# Antibody Fv design review: zinc-ribbon domain-containing protein

The target is a zinc-ribbon domain-containing protein.

Target sequence: MSYRPIISNVEEASNNEKDGLYEFIFYLADGTECRTFYNRYPEWKMTNITRLQKTPCPVCRKDFICRCMESFRDNLQQQVIDNEWLEKAIVK

Starting Fv, numbered sequentially along each chain: VH: EVQLQQSGAELVRPGASVKLSCTASGFDITDYYMHWVKQRPEQGLEWIGRIYPGSGDTEYDPSFQGKATITADTSSNTAYLELSSLTSEDTAVYYCTRLNQDAAFSLDYWGQGTSVTVSS VL: DIQMTQSPASLSASVGETVTITCRASGNIGNYLAWYQQKQGKSPQLLVYNVAYLADGVPSRFSGSGSGTQYSLKINSLQPEDFGSYYCQHVDDDLALTFGGGTKLEVK

The predicted pose of the binder on its target:
Amino acid sequence: MSYRPIISNVEEASNNEKDGLYEFIFYLADGTECRTFYNRYPEWKMTNITRLQKTPCPVCRKDFICRCMESFRDNLQQQVIDNEWLEKAIVK
Amino acid sequence: EVQLQQSGAELVRPGASVKLSCTASGFDITDYYMHWVKQRPEQGLEWIGRIYPGSGDTEYDPSFQGKATITADTSSNTAYLELSSLTSEDTAVYYCTRLNQDAAFSLDYWGQGTSVTVSS
Amino acid sequence: DIQMTQSPASLSASVGETVTITCRASGNIGNYLAWYQQKQGKSPQLLVYNVAYLADGVPSRFSGSGSGTQYSLKINSLQPEDFGSYYCQHVDDDLALTFGGGTKLEVK
């Protein structure tokens, strides 16, 4: 079976509003947490994603640093768009 | 507070070996990739290699294969760089540094450097 | 294997000037580019990561930009503490590193 991430919550971690640079923490339904990096202008674009080392990777099942979550940028970005996750995290 | 404390300066003869240490405080080295970087006098930075102490996984720049050996002792929170068959080309400052995935895999903390001088 | 070409190798400037340092990669490196500052006799320090993000404590007069194979570090209104050497750096999928050749920024 292929892994399919599901976002359960998003929190803003930092921002530089002037330059449109944002960081968020993505909480996934399986307990995986990711830090994501965004450019806001001209439109929201995820530029990077890293898994936080709180639980083993849901893909490679290892507990050390990996880049497996990068394969899911497009999927996660679509969920962000569909559910307005970044807008919700900023307003909070 | 995160710190990387490196061992003291070394004056060594050609053909000898030297083992440099880098002791971390404020974090557990098993959670990070630890990197070693060489800087010859008045020159730029050269990547030597890295270790993930949690697994022992290593990788080296091809030009340091056979020259450098990177190890770690997780119980003392210390990474090591061993340089063998020293020549004058090995005279340099050697830095240890931590790779942080939360900073997009950048090197967020550096040791103070260890000077190695190879002379007859 | 990605090579990083940094220019200029040296640069003279006065306090208050704006300078730009460039780094060119031999292939597309995406957003895995960082900049380091090294003052004379000191260790390098992280200045910019992920192309444009400033490390903690770095003043806003520093900015990074670029994409694909072309990247720049800009320093607006130079201060006396900004003189020193600057290095770009790429990290690959295996967490191997490649540094640019460096730029020495000297007071005119």

All structures and outcomes here are computational predictions, and none has been confirmed by experiment.

## Trial 1: VH Y33V and F105Y

With VH Y33V and F105Y, predicted affinity increases, and the pair enters the baseline. VH V33 still packs against target I65 despite its smaller size. VH Y105 keeps the phenylalanine's contacts with target T50, I65 and R67 and adds a hydrogen bond to the C66 backbone. That bond may help, though neither mutation is tested alone.

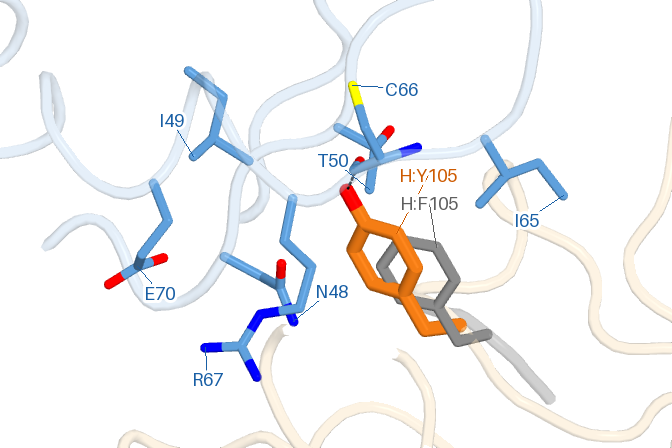
VH F105Y near target T50, I65, C66 and R67, with the old side chain gray, the new one orange and target residues blue. These views use one predicted model apiece and draw its polar contacts as dashes; the description keeps to bonds found in a majority of the models.

## Trial 2: VL Y32S and Y53M

VL Y32S and Y53M are strongly disfavored by the calculation, which finds no reliable binding mode. In the baseline, VL Y32 lies against target N48 and R67 and hydrogen-bonds to E70. VL Y53 covers target L21 and F37 and bonds to the Y22 and Y38 backbones. Losing either tyrosine could be responsible.

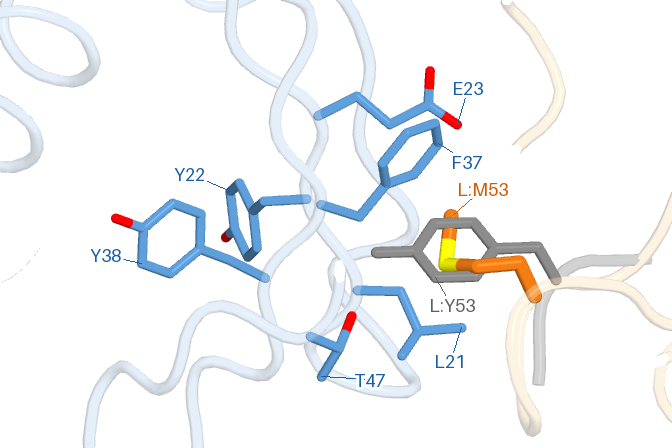
VL Y53M beside target L21, Y22, F37 and Y38.

## Trial 3: VL Y53L and D93Y

Combining VL Y53L with D93Y sharply reduces predicted binding, and the Fv cannot be placed with confidence. Leucine is hydrophobic but lacks the flat ring that meets target L21 and F37. The bulkier VL Y93 might also fit poorly beside target R67.

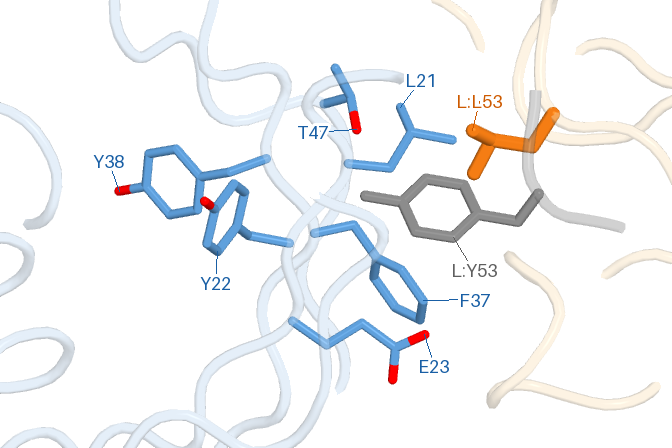
VL Y53L with target L21, E23 and F37.

## Trial 4: VH D31I and Q101T

VH D31I and Q101T give much higher predicted affinity and are carried forward. Where VH D31 only grazes the target, isoleucine packs against Q53, D63 and F64. VH T101 retains contact with target T50, R51 and I65, gives up a bond to the C66 backbone and gains hydrogen bonds to T50 and Q53.

Nearby, VH D102 forms a salt bridge with target R35, and VH Y105 now bonds to target E70. Added nonpolar burial and a compact polar residue plausibly both contribute.

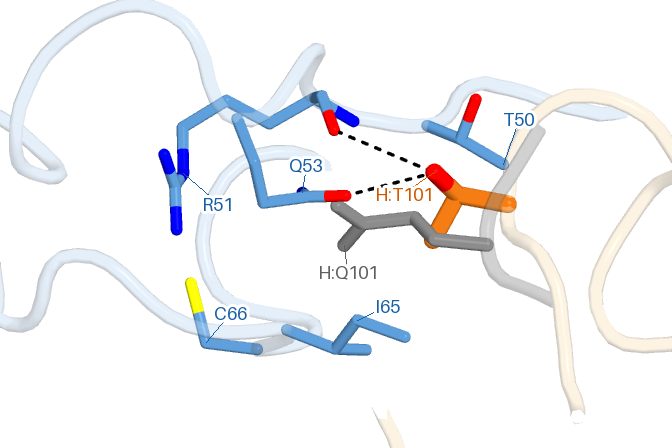
VH Q101T among target T50, R51, Q53 and I65.

## Trial 5: VH L99S and VL N50I

After VH L99S and VL N50I, predicted affinity decreases steeply. VH L99 has only a marginal contact with target I65 to lose. VL N50, however, hydrogen-bonds to target T47 and N48, whereas isoleucine merely rests against F37 and N48. Those lost bonds seem the likelier cost, although VH T101 also loses its bond to target Q53.

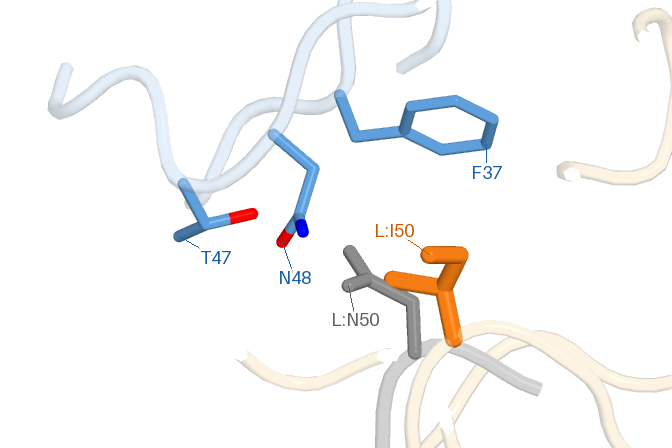
VL N50I near target F37, T47 and N48.

## Trial 6: VH V33I and A104V, VL Y49M

VH V33I and A104V with VL Y49M greatly reduce predicted binding, leaving no dependable pose. The VH mutations enlarge side chains already touching target I65 and F37, which may crowd them. Methionine cannot reproduce the hydrogen bond from VL Y49 to target E23.

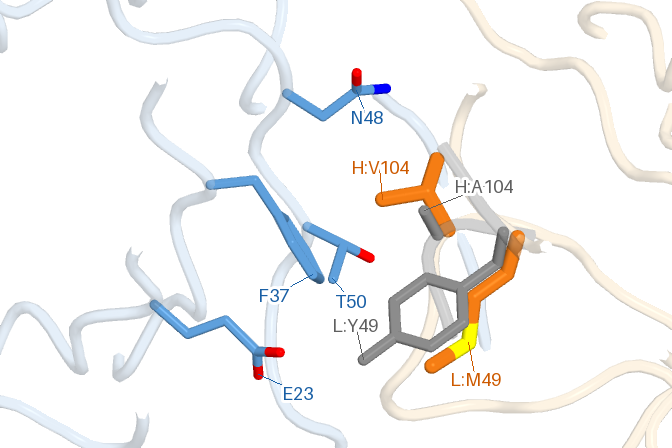
VH A104V and VL Y49M with target E23, F37, N48 and T50.

## Trial 7: VH I31S and Y105F, VL D93S

For VH I31S and Y105F with VL D93S, predicted affinity is far lower. VH S31 makes a backbone bond to target Q53 but loses the packing on D63 and F64. VH F105 stays in place without the hydroxyl that reaches target E70, and VL S93 forfeits a salt bridge to target R67. Any of these losses could matter.

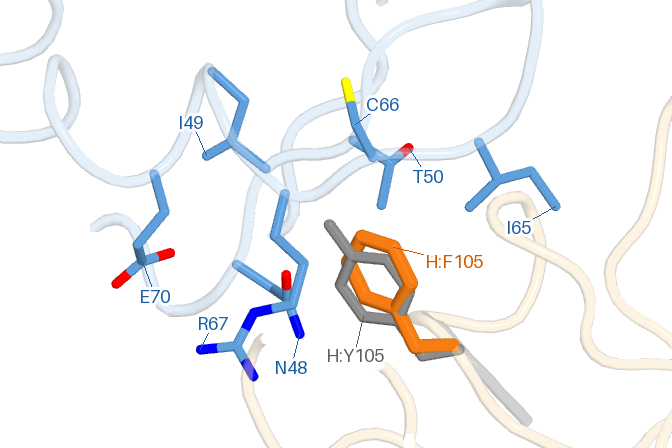
VH Y105F beside target T50, I65, R67 and E70.

## Trial 8: VH L99Y and Y105F, VL Y53E

The set of VH L99Y, VH Y105F and VL Y53E is heavily disfavored by the calculation. No trustworthy complex emerges, so explanations rest on the baseline. Glutamate would put negative charge near target E23 and the hydrophobic L21 and F37. The VH mutations add bulk near target I65 and remove the bond to E70.

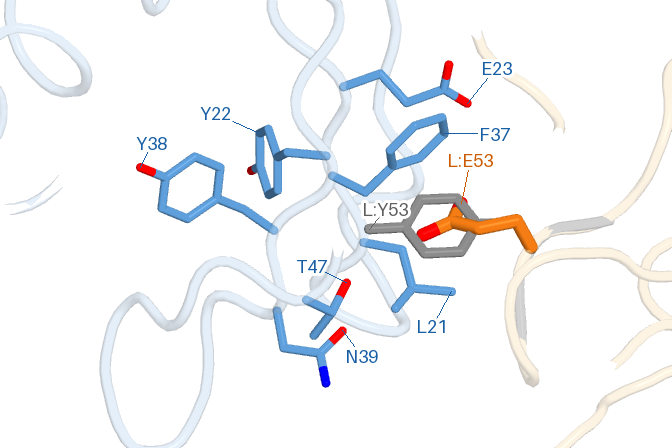
VL Y53E, laid onto the baseline pose, near target L21, E23 and F37.

## Trial 9: VH I31Q and D102L, VL D93W

With VH I31Q, VH D102L and VL D93W, predicted binding is reduced. VH Q31 and L102 only brush the target, sacrificing the isoleucine's packing and the salt bridge to target R35. VL W93 trades its salt bridge for packing on target R67, C68 and E70, which apparently does not offset the combined losses.

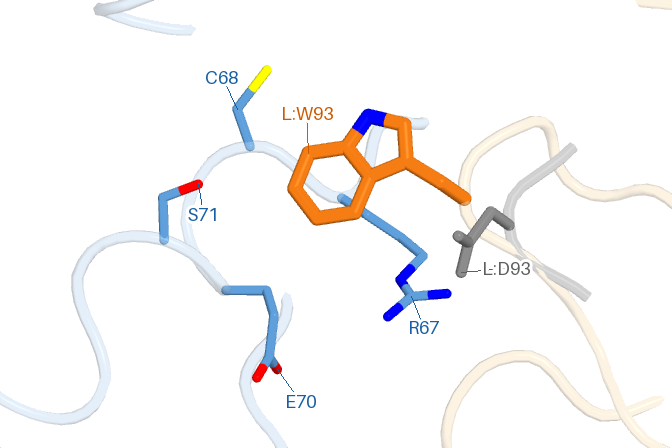
VL D93W alongside target R67, C68 and E70.

## Trial 10: VH D102S, VL Y53F and L95F

VH D102S with VL Y53F and L95F improves predicted binding, and all three join the baseline. VH S102 replaces the salt bridge to target R35 with a hydrogen bond from its own backbone. VL F53 loses the hydroxyl's bonds but lies against target L21, Y22, E23 and F37, suggesting that the ring is what counts. VL F95 packs against target I65 and R67, which leucine scarcely reaches. The gain cannot be assigned to one mutation.

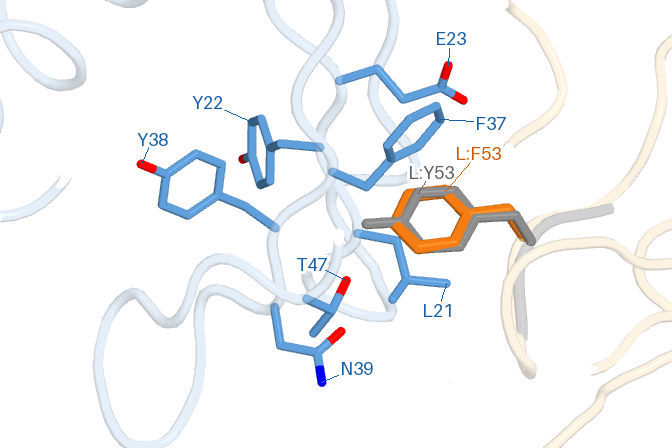
VL Y53F with target L21, Y22, E23 and F37.

## Trial 11: VH Y52L and T101R, VL A52Y

VH Y52L, VH T101R and VL A52Y lower predicted affinity drastically, and the pose becomes uncertain. Arginine may be too long for the threonine's place among target T50, Q53 and I65. VL Y52 could likewise crowd target L21, while VH L52 removes an aromatic partner for target F64.

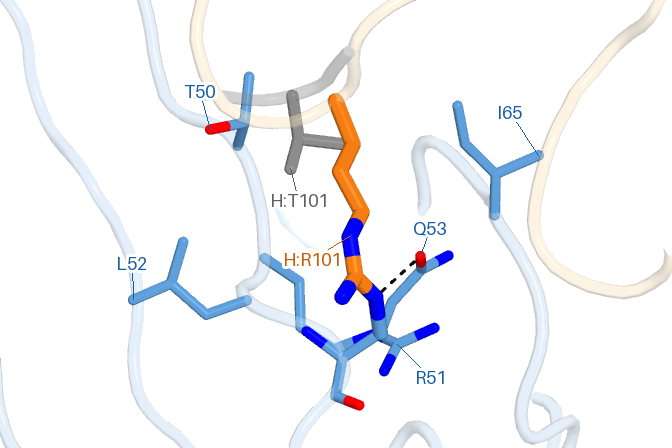
VH T101R near target T50, R51, Q53 and I65.

## Trial 12: VL Y32F and F53Y

When VL Y32F accompanies the reversion F53Y, predicted affinity decreases. VL Y53 regains its bonds to the target Y22 and Y38 backbones. VL F32 packs against target N48 and R67 but no longer hydrogen-bonds to R67 and E70. A hydroxyl therefore appears more useful at VL 32 than at VL 53.

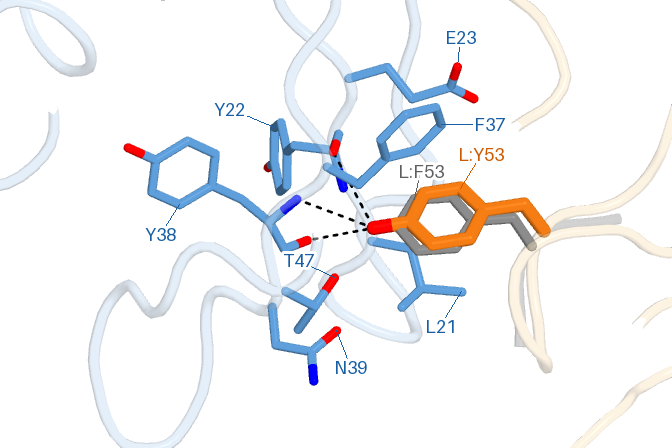
VL F53Y beside target L21, Y22, F37 and Y38.

## Trial 13: VH I31L and Y105L

VH I31L and Y105L are strongly disfavored by the calculation. VH L31 keeps a backbone bond to target Q53 but loses the packing on Q53, D63 and F64 and a backbone bond to I65, so branching may matter here. VH L105 still meets target I65 and R67 but gives up T50 and E70.

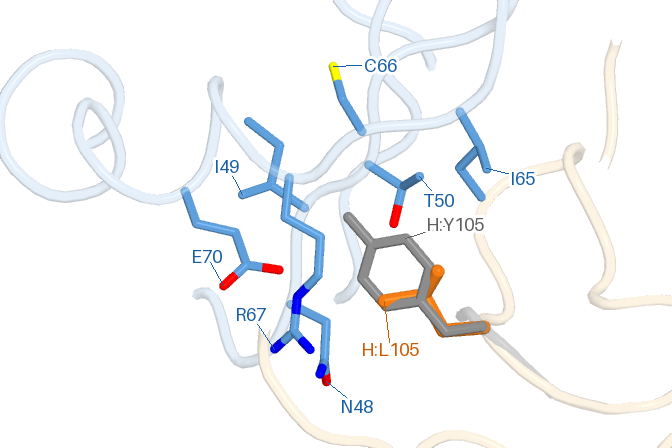
VH Y105L among target T50, I65, R67 and E70.

## Trial 14: VL Y49R and F53T

With VL Y49R and F53T, predicted binding is greatly reduced, and no credible docking remains. Both original rings lie on target E23 and F37. Arginine could in principle pair with E23, but that possibility does not seem to make up for stripping away the aromatic surface.

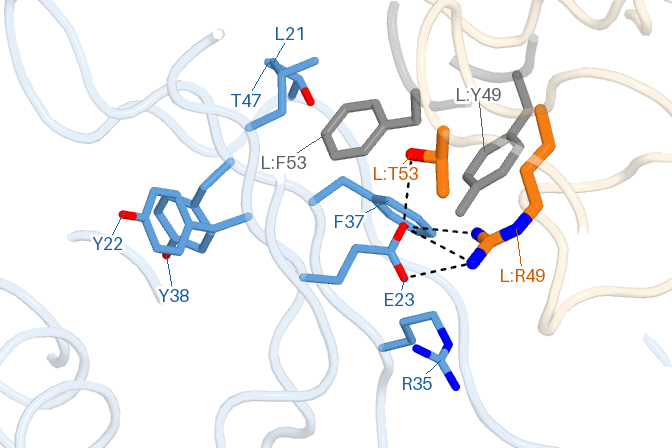
VL Y49R and F53T near target L21, E23 and F37.

## Trial 15: VH I31L and A104Y

Pairing VH I31L with A104Y leaves predicted affinity much lower. VH Y104 extends beyond target F37 to reach T50 and hydrogen-bond to N48, but VL N31 loses target T47 and VL Y32 loses its bond to target R67. VH L31 again lacks the isoleucine's packing. Either that loss or disturbance by the large ring could explain the result.

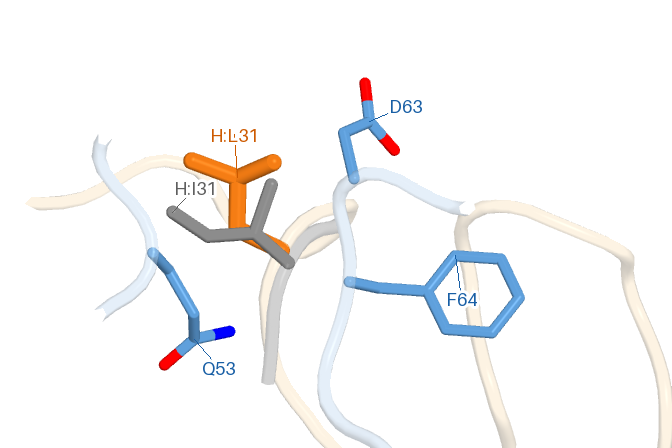
VH I31L with target Q53, D63 and F64.

## Trial 16: VH Y105F and VL F53S

VH Y105F and VL F53S bring a large decrease in predicted affinity. VH F105 preserves the packing on target T50, I65 and R67 but drops the bond to E70. VL S53 only skims target L21 and E23 and leaves Y22 and F37, consistent with a need for a ring there.

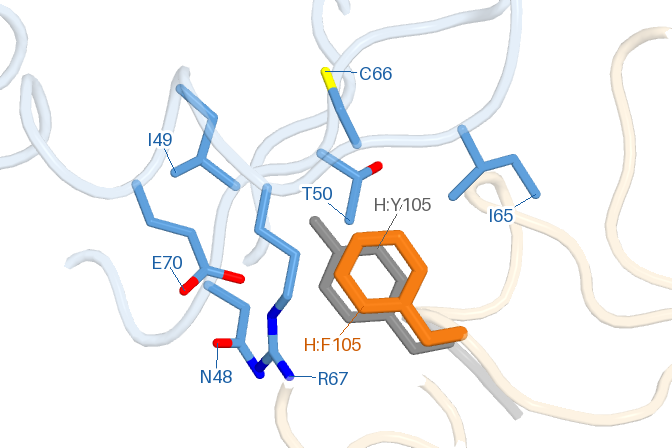
VH Y105F near target T50, I65, R67 and E70.

## The resulting design

The best design carries VH D31I, Y33V, Q101T, D102S and F105Y with VL Y53F and L95F. Its predicted affinity is far higher than the starting Fv's, and its interface is modelled with confidence.

Final sequence: VH: EVQLQQSGAELVRPGASVKLSCTASGFDITIYVMHWVKQRPEQGLEWIGRIYPGSGDTEYDPSFQGKATITADTSSNTAYLELSSLTSEDTAVYYCTRLNTSAAYSLDYWGQGTSVTVSS VL: DIQMTQSPASLSASVGETVTITCRASGNIGNYLAWYQQKQGKSPQLLVYNVAFLADGVPSRFSGSGSGTQYSLKINSLQPEDFGSYYCQHVDDDFALTFGGGTKLEVK

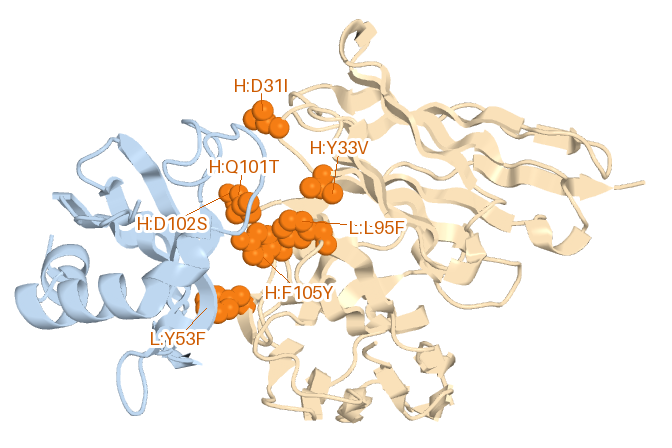
The final complex, with the target pale blue, the binder pale orange and side chains changed from the start as orange spheres.

## What the predictions favor

Every trial combines mutations, so preferences at single positions are inferences. Around target T50, Q53, F64 and I65, the predictions favor compact, beta-branched residues: isoleucine at VH 31, valine at VH 33 and threonine at VH 101. Near target R67 and E70, they favor tyrosines at VH 105 and VL 32, which both pack and hydrogen-bond, supported by the charge of VL D93 and the ring of VL F95. The target's L21, E23 and F37 surface suits aromatics, with tyrosine at VL 49 and phenylalanine or tyrosine at VL 53. Target T47 and N48 suit a polar partner such as VL N50.

The calculation argues against nonaromatic residues at VL 49 and 53, removing the hydroxyls of VH Y105 and VL Y32, and replacing VH I31, even with leucine. Losing the polarity of VL N50 or the charge of VL D93 also looks costly, as does extra bulk at VH 101, VH 104 or VL 52.